# Side-chain swaps in a three-helix contact surface against a DUF1795 domain-containing protein

## Target and site

The target was a DUF1795 domain-containing protein from Gammaproteobacteria; the sequence used may be a single domain of it.

Target sequence: MEYLLQEGTITLPDDFYDRTVNTFALGSTIPAPLSVTVARDNMLPDETMPSYVKRQMQLMQAHIKGYKLVDHKEMKLPSNPNIEGAHIEAYYKSEGKYYYQRQAAFEIYPKRILVFSCTSQEQFTKQQDKLWQDLLASYKQRENSTQSK

The binder was a 68-residue minibinder.

Starting sequence: MSRWERIVDALVDRLVAEVQRRGLLPGYGPWPLIVFIRSETGFNLPDDPTPEEVEETLEMTLKQIAEN

Folding the sequences together gives this model.
């Protein structure tokens, strides 16, 4: 399997799974005031996008102490409205400190999920609202001639 | 819930608790962590695991989390 990195390509055996998480941090301070992650997942064979998202929300609420789900809504990928997705807002407490989160997940290929997350050490500002919306709007799938239906 | 599913759920609970105890949750994030833990436990845990296999899976998964 040929795998594309930002810096080039590698070849992996076909039985490797891509579990890559991209992490990005605002500025150079540690800890960062704002961070972004991009994660990958697969649905269960009999799941739909709504049932997959429900299972993830249930798992986070069940296993993570101090996790609070604030909002959940359906959301289509801005660059391709045929792609179903969801948007969540939440916060959680870690070591006495609150972390505020936004997450958006999209079924970019059959049963394949891409999850965007943004985490802040403070409540999101209006500028961060725009950054988040711009980030989601900027995602475009690479050239795919098989998806033109 | 099947016996295997109950074992996986208990493993996920133990793993998340340890990640939170170590202060690693903010660096990973809730959704990516849950995805990773369930993928690792589902991939590595046999259908009818022995107690030793359960503990081995837990230790391997924690090591991978701590290394990231």
């Amino acid at each position: 399997m040929e795998y594309l990195l930002q810096e080039g390509t590698i070849t992996l055996p076909d039985d490797f799974y891509d579990r890559t998480v991209n992490t990005f941090a605002l500025g150079s301070t540690i800890p960062a005031p704002l961070s972004v992650t991009v994660a990958r997942d697969n649905m269960l064979p009999d799941e739909t996008m709504p049932s997959y998202v429900k299972r993830q929300m249930q798992l986070m609420q069940a296993h993570i102490k101090g996790y609070k789900l604030v909002d959940h809504k359906e959301m289509k990928l801005p660059s391709n409205p045929n792609i179903e997705g969801a948007h969540i807002e939440a916060y959680y407490k870690s070591e006495g400190k609150y972390y505020y989160q936004r997450q958006a997940a999209f079924e970019i290929y059959p049963k394949r999920i891409l999850v965007f997350s943004c985490t802040s050490q403070e409540q999101f500002t209006k500028q961060q609202d725009k950054l988040w919306q711009d980030l989601l709007a900027s995602y475009k799938q690479r050239e795919n001639s098989t998806q033109s239906k | 819930m099947s016996r295997w599913e109950r074992i996986v759920d208990a493993l996920v609970d133990r793993l998340v608790a340890e990640v939170q105890r170590r202060g690693l949750l903010p660096g990973y994030g809730p959704w990516p962590l849950i995805v990773f833990i369930r993928s690792e436990t589902g991939f590595n845990l046999p259908d009818d695991p022995t107690p030793e296999e359960v503990e081995e899976t837990l230790e391997m998964t924690l090591k991978q989390i701590a290394e990231n």

Every verdict on binding below rests on a computed estimate of the interface, and the structures too are models; nothing was measured.

The modelled site on the target combined a helix, several strands and the loops beside them. The helix offered Tyr52, Gln56, Leu59, Met60 and His63, followed by Ile64 and Lys65 in a loop. The strands added Ala39, Asp41, Tyr67, Ile88, Tyr92, Ser94, Tyr99, Gln101 and Gln103. The surface was therefore largely nonpolar and aromatic, with polar and charged groups around it.

In the starting design, binder helix 1 met the target's His63, Ile64 and Lys65 through Asp9, Val12, Asp13, Val16 and Gln20. Helix 2 placed Leu25 and Pro26 against the target's Tyr92, Ser94 and Tyr99. Helix 3 supplied the rest, centred on Trp31, which packed among seven target residues and hydrogen-bonded to two of them, Tyr52 and Gln56. Each variant below was compared with the baseline, the best design up to that point.

## Pro30Ile

This swap replaced a proline in binder helix 3 with a branched nonpolar residue. It was expected to hurt binding badly, and the baseline stayed as it was. Pro30 had packed against the target's Met60, Ile64, Tyr67, Tyr92 and Gln101, whereas the variant gave no pose reliable enough to show where Ile30 would sit. Both side chains are nonpolar, so lost hydrophobic character is an unlikely cause; a poorer fit of shape is possible.

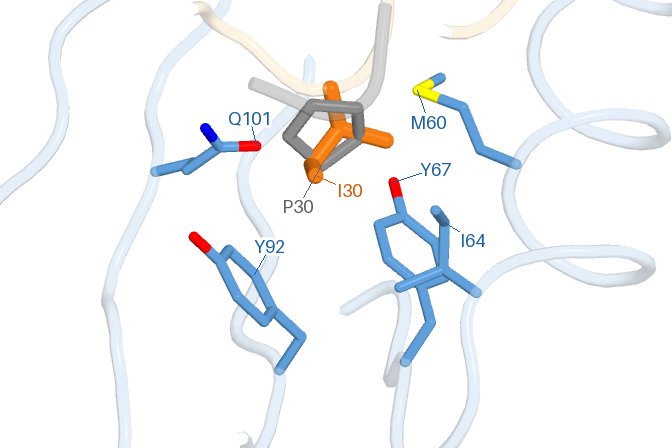
Close-up of Pro30Ile with the old side chain in gray, the new one in orange and target residues Met60, Ile64, Tyr67, Tyr92 and Gln101 in blue. These views use one predicted model apiece and draw its polar contacts as dashes; the text counts only contacts that most of the models share.

## Val35Ile/Pro51Asp

One swap lengthened a nonpolar side chain in binder helix 3; the other put an acid in helix 4, at a position with no steady contact to the target. The modelled interface improved, and both changes were carried into the baseline. Residue 35 packed against the target's Asp41 before and after, and residue 51 stayed free of the target. Isoleucine's extra bulk may have filled the site slightly better, but the two swaps were not separated, so neither can be credited.

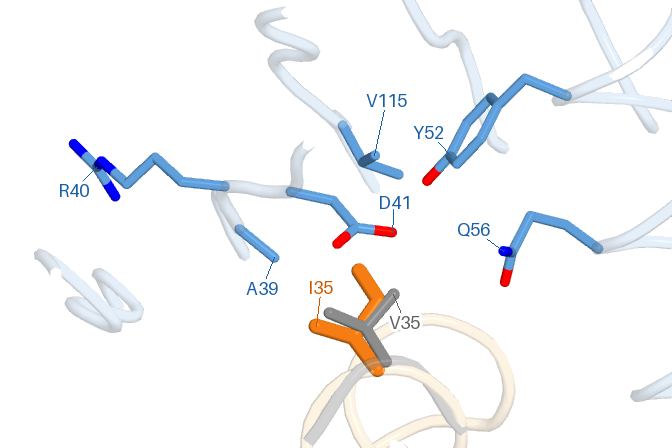
Close-up of Val35Ile with target residues Ala39, Arg40, Asp41, Tyr52, Gln56 and Val115.

## Phe43His

Here an aromatic residue near the end of binder helix 3 became a smaller, more polar ring. The predicted interface was essentially unchanged, and the baseline was kept. Phe43 had only grazed the target's Arg19, and His43 did the same. With so little contact at stake, a neutral result is unsurprising.

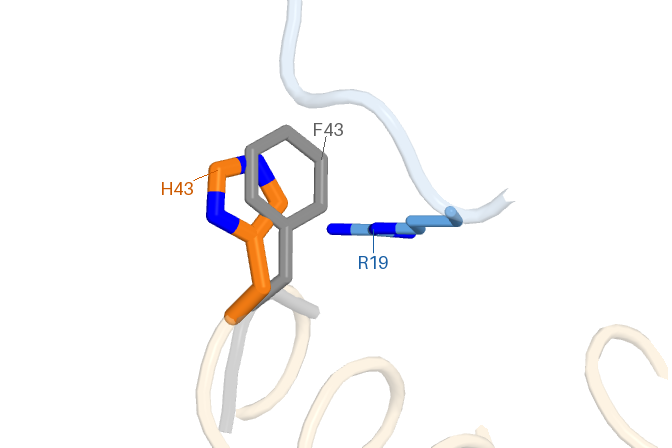
Close-up of Phe43His with target residue Arg19.

## Val16Asn/Pro26Leu

This variant put a polar amide in binder helix 1 and a larger nonpolar side chain in helix 2. The modelled interface deteriorated sharply, so neither swap was kept. In the baseline, Val16 packed on the target's His63 and Ile64, while Pro26 lay against Ser94 and Tyr99. No trustworthy pose emerged for the variant. A polar Asn16 would probably suit the nonpolar Ile64 less well, but the share of the loss due to each swap is unknown.

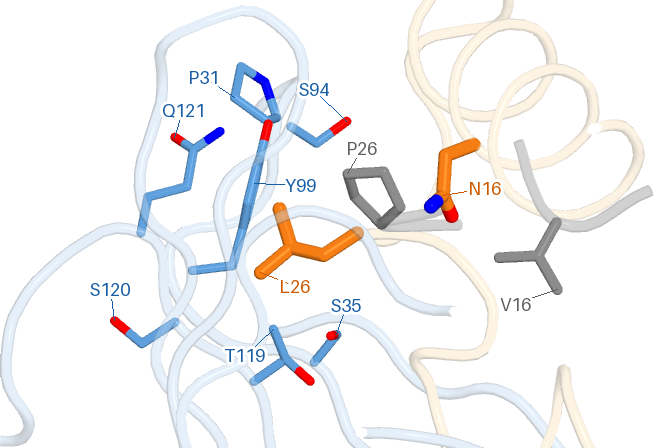
Close-up of Pro26Leu and Val16Asn with target residues including Pro31, Ser94, Tyr99 and Ser120.

## Pro30Lys

Binder position 30 was changed again, this time to a long, positively charged side chain. The swap was expected to hurt severely, and the baseline did not move. Pro30's packing on the target's Met60, Ile64, Tyr67, Tyr92 and Gln101 had no dependable counterpart in the variant's model. A charge set among mostly nonpolar and aromatic neighbours is a plausible cost, although the nonpolar isoleucine had fared badly here as well.

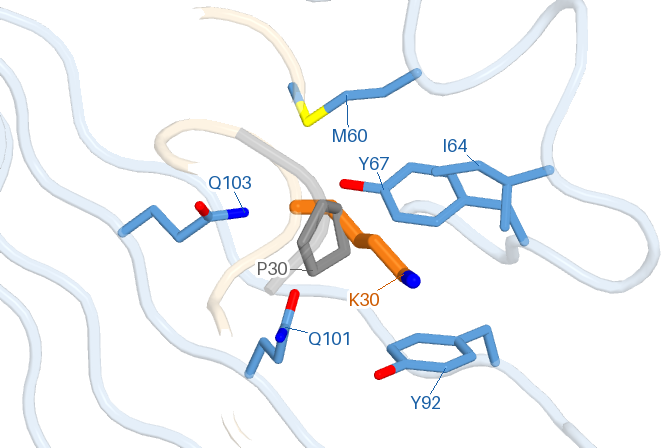
Close-up of Pro30Lys with target residues Met60, Ile64, Tyr67, Tyr92, Gln101 and Gln103.

## Pro26Glu/Gly27Ile

Two neighbours in binder helix 2 changed together: a proline to an acid, and a glycine to a bulky nonpolar residue. Predicted binding fell steeply, and the baseline was retained. Glu26 still packed on the target's Tyr99 and gained a hydrogen bond to Ser94, while Ile27 only brushed Thr23 and Thr37. Elsewhere, binder Arg38 gained a salt bridge with Asp41 and a hydrogen bond to Gln56, and Tyr28 packed on Thr23. Against that, Trp31 lost its hydrogen bond to Gln56 and Gln20 its packing on Ile64. The contact changes ran both ways and do not explain so large a drop.

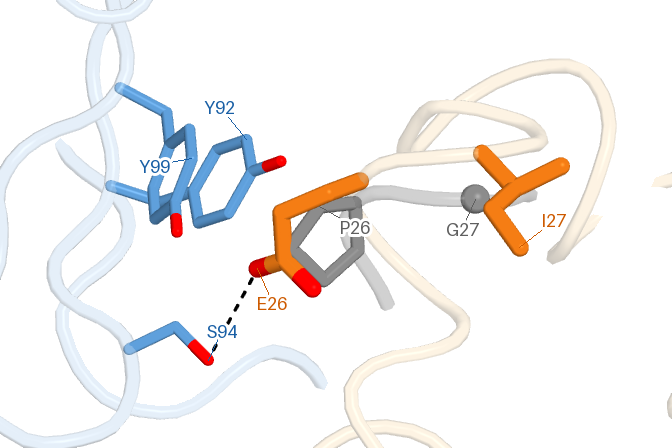
Close-up of Pro26Glu and Gly27Ile with target residues Tyr92, Ser94 and Tyr99.

## Ile34Met

In binder helix 3, a branched nonpolar side chain gave way to a flexible one. The modelled interface held level, and the baseline stayed in place. Ile34 had packed on the target's Leu59 and Met60; Met34 kept Leu59 and reached Ile64 instead of Met60. Nearby, Arg38 exchanged its packing on Leu59 for polar contacts with Asp41 and Gln56, and Trp31 lost its hydrogen bond to Gln56. One nonpolar residue replacing another on a nonpolar patch probably accounts for the even result.

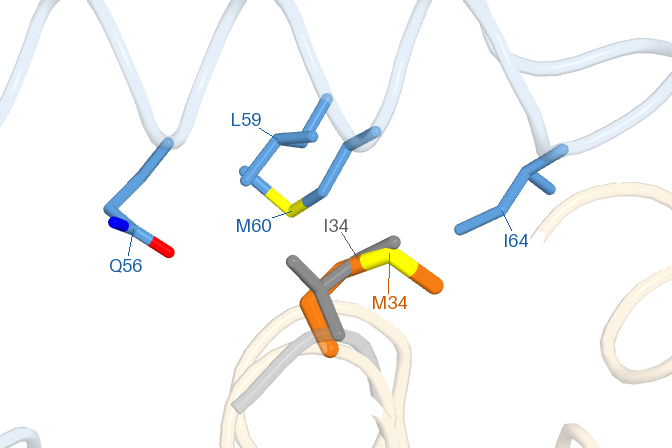
Close-up of Ile34Met with target residues Gln56, Leu59, Met60 and Ile64.

## Asp13Leu/Gln20Tyr

Both swaps fell in binder helix 1, turning an acid into a nonpolar residue and an amide into a large aromatic one. The variant was expected to be far worse, and it was set aside. Asp13's hydrogen bond to the target's His63 was replaced by Leu13 packing on Leu59 and His63. Tyr20 kept contact with Ile64 but lost both the packing on Lys65 and the hydrogen bond to that residue's backbone.

Other contacts shifted too. Binder Asp9 traded its hydrogen bond to His63 for a salt bridge with Arg55, Val12 left His63, and Leu25 left Tyr92, while Met1 and Glu5 settled on Leu44. The lost polar contacts probably contributed, but the pair cannot be untangled.

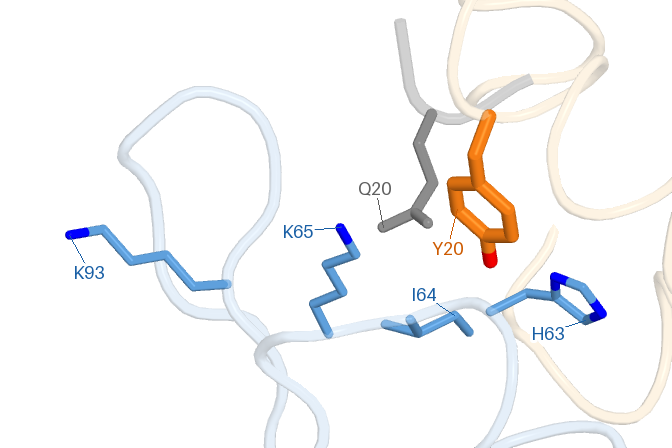
Close-up of Gln20Tyr with target residues His63, Ile64, Lys65 and Lys93.

## Gln20Val/Gly23Ala

This variant gave binder position 20 a short nonpolar side chain and added a methyl group at Gly23, in the loop after helix 1. The modelled interface deteriorated greatly, leaving the baseline unchanged. Gln20 had packed on the target's Ile64 and Lys65 and hydrogen-bonded to the Lys65 backbone; Gly23 had only skimmed Ser94 and Glu95. The new pose was too uncertain to read. Valine's side chain cannot form that hydrogen bond, which may be part of the cost, though Gly23Ala could also have mattered.

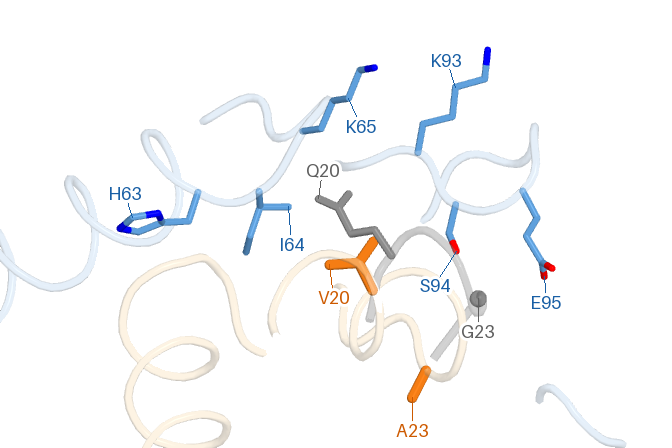
Close-up of Gln20Val and Gly23Ala, laid onto the earlier design's pose, with target residues His63, Ile64, Lys65, Lys93, Ser94 and Glu95.

## Gly27Glu

A glycine in binder helix 2, without steady contact to the target, became an acidic residue. This swap was expected to help, and it joined the baseline. As a lone change, it takes the credit itself. Even so, Glu27 made only faint contact with the target's Ile30 and Pro31, and no other contact changed, so the contacts do not explain the gain.

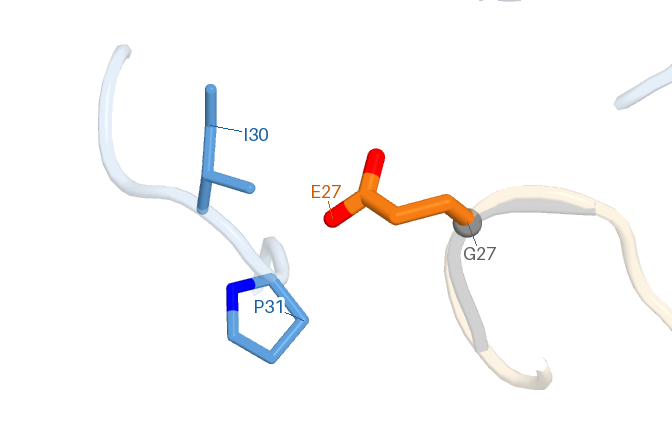
Close-up of Gly27Glu with target residues Ile30 and Pro31.

## Leu25Met/Ile35Tyr

One nonpolar residue in binder helix 2 was exchanged for another, and Ile35 in helix 3 became a large aromatic with a polar hydroxyl. The outlook was much worse, and the baseline stood. Leu25 had packed on the target's Tyr92 and Ile35 on Asp41, but the variant offered no believable placement for either new side chain. Tyrosine's size may have been hard to fit at position 35; the effect of Leu25Met remains unknown.

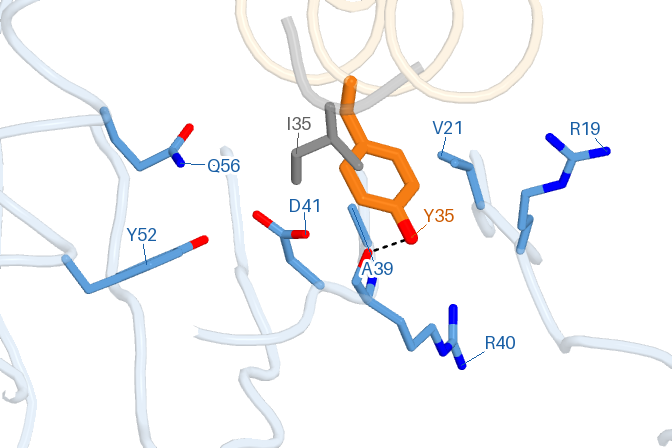
Close-up of Ile35Tyr with target residues including Arg19, Ala39, Asp41, Tyr52 and Gln56.

## Ile34Tyr/Ile35Tyr

Two adjacent isoleucines in binder helix 3 both became tyrosine. The modelled interface deteriorated heavily, and neither swap was adopted. Ile34 had packed on the target's Leu59 and Met60, and Ile35 on Asp41; the variant's pose was too doubtful to say what replaced those contacts. Two bulky rings in place of smaller side chains may simply have been too much to fit, with the blame undivided.

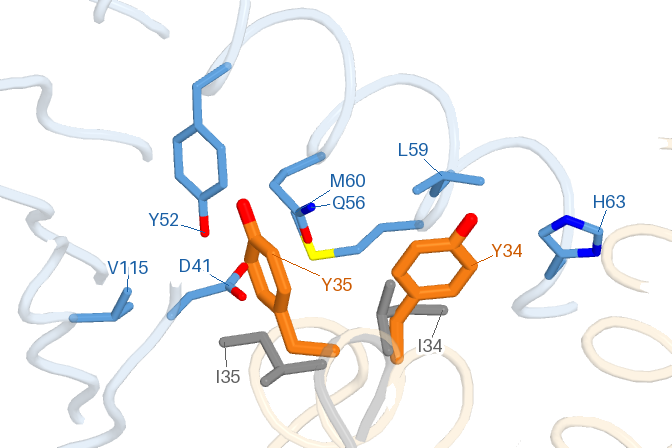
Close-up of Ile35Tyr and Ile34Tyr, laid onto the earlier design's pose, with target residues including Asp41, Gln56, Leu59, Met60 and His63.

## Ile35Leu/Phe43Asp

This variant paired a nonpolar exchange of equal size at binder position 35 with a new acid at position 43. Little or no change was predicted, so the baseline was not replaced. Leu35 kept its packing on the target's Asp41. Asp43 formed a salt bridge with Arg19, but binder Glu40 lost its own salt bridge with that same arginine. Trp31 also gave up its hydrogen bond to Tyr52, while Ile34 gained packing on His63. Swapping one acidic partner of Arg19 for another probably brought little net benefit.

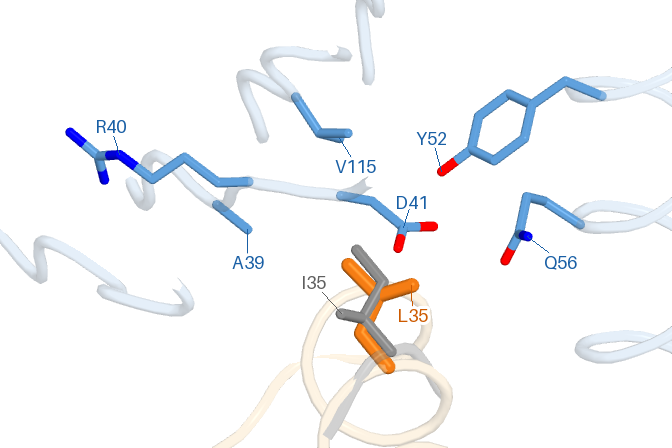
Close-up of Ile35Leu with target residues Ala39, Arg40, Asp41, Tyr52, Gln56 and Val115.

## Gly29Ala/Pro32Ser

A loop glycine just before binder helix 3 gained a methyl group, and a proline within that helix became a small polar residue. The variant was expected to hurt binding strongly, and the baseline persisted. Ala29 lightly touched the target's Thr37, Gln101 and Ser117, where Gly29 had touched only Gln101. Ser32 merely skimmed Thr37 and Ala39, whereas Pro32 had packed on Ala39.

Farther away, Asp9 lost its hydrogen bond to His63, Arg38 its packing on Leu59, and Ile34 exchanged Met60 for His63. Weaker nonpolar packing at position 32 may have contributed, but the two swaps were never tested apart.

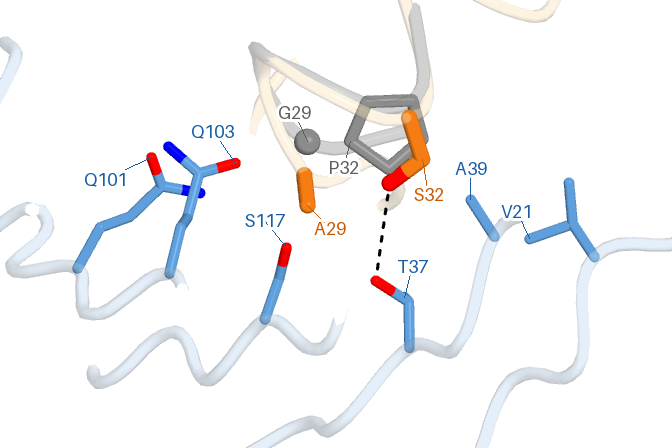
Close-up of Pro32Ser and Gly29Ala with target residues including Thr37, Ala39, Gln101 and Ser117.

## Gln20Glu/Gly29Tyr

Binder Gln20 became its acidic counterpart, and Gly29 took on a large aromatic side chain. Predicted binding dropped by a wide margin, and the baseline remained. Gln20's contacts with the target's Ile64 and Lys65, and Gly29's slight touch on Gln101, could not be traced in the variant because its pose was unreliable. An acid near Lys65 might have looked favourable on charge alone; the bulk added at position 29 is one possible reason for the failure.

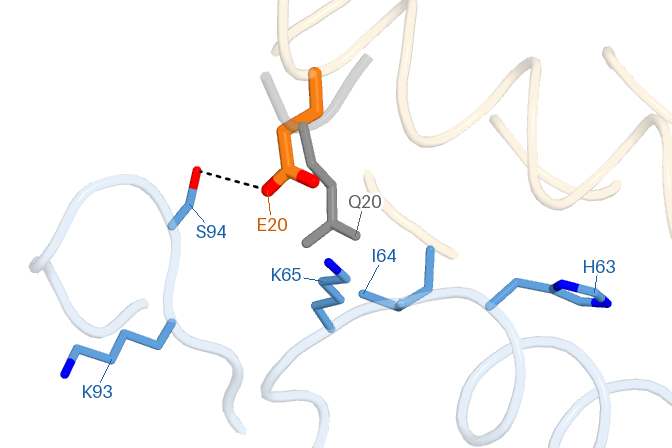
Close-up of Gln20Glu with target residues His63, Ile64, Lys65, Lys93 and Ser94.

## Val16Ser/Pro26Val

Binder position 16 received a small polar residue and position 26 a branched nonpolar one. The modelled interface deteriorated by a large amount, and the baseline was left alone. Val16's packing on the target's His63 and Ile64 and Pro26's on Ser94 and Tyr99 had no reliable replacement in the model. Serine offers less nonpolar surface to Ile64, a possible cost, but Pro26Val may have been equally responsible.

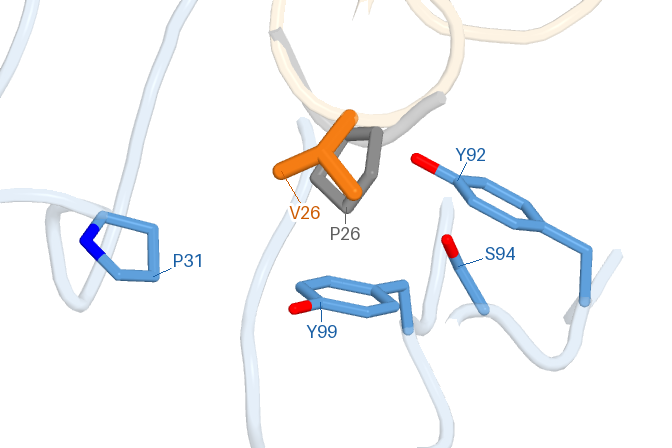
Close-up of Pro26Val with target residues Pro31, Tyr92, Ser94 and Tyr99.

## Arg38Met/Thr41Val

In binder helix 3, a positively charged residue became a nonpolar one, and a threonine without steady target contact became valine. The swaps were together expected to help, and both entered the baseline. Arg38 had packed on the target's Leu59 while sitting close to the like-charged Arg55. Met38 kept the packing and removed the charge; Val41 still made no steady contact. Binder Asp13 lost its packing on His63 but kept its hydrogen bond. Relief of the repulsion is a likely reason for the gain, though Thr41Val was not isolated.

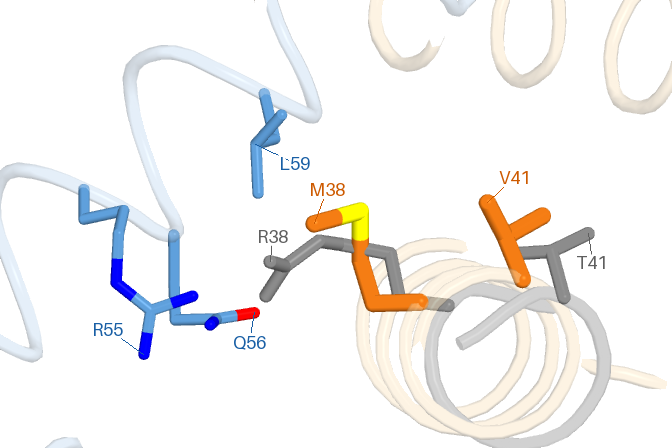
Close-up of Arg38Met and Thr41Val with target residues Arg55, Gln56 and Leu59.

## Best design

The best design carried Gly27Glu, Val35Ile, Arg38Met, Thr41Val and Pro51Asp, and its modelled interface was far better than that of the start.

Final sequence: MSRWERIVDALVDRLVAEVQRRGLLPEYGPWPLIIFIMSEVGFNLPDDPTDEEVEETLEMTLKQIAEN

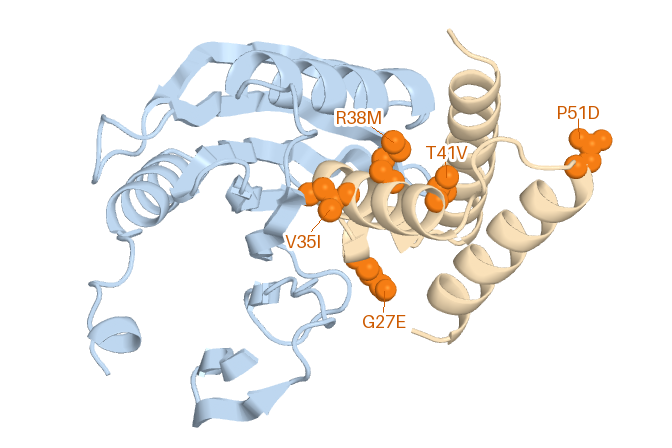
The whole final complex, with the target in pale blue, the binder in pale orange and the side chains that differ from the start as orange spheres.

## What this target wants from a binder

The predictions favored a largely nonpolar binder face with a few well-placed polar contacts. Trp31 was the broadest contact in the model, reaching the target's Tyr52, Gln56, Met60 and Ile88, among others; it was never varied, so its importance is inferred from contacts alone. Pro30 had the clearest support, since isoleucine and lysine each failed there as single swaps.

Beside them, binder position 34 suited a nonpolar side chain: methionine matched isoleucine. Position 35 appeared to suit isoleucine or leucine, while tyrosine appeared only in failing pairs. At position 38, nonpolar methionine looked preferable to an arginine near the target's Arg55, with the doubt that Thr41Val came along.

On helices 1 and 2, the predictions favored keeping Val16, Gln20 and Pro26. Every replacement tried there belonged to a failing pair, so the evidence is consistent but not specific to any one position. The same caution applies to Asp13, Gly29 and Pro32. Asp9 and Glu40, which met the target's His63 and Arg19, were not varied.

At the edges there was more freedom. Glu27 was favored on its own despite faint contact, and position 43 tolerated histidine, as well as aspartate when paired with Ile35Leu. The main things to avoid, on these predictions, were replacing Pro30, placing bulky aromatics at positions 34 and 35 together, and setting positive charge beside Arg55.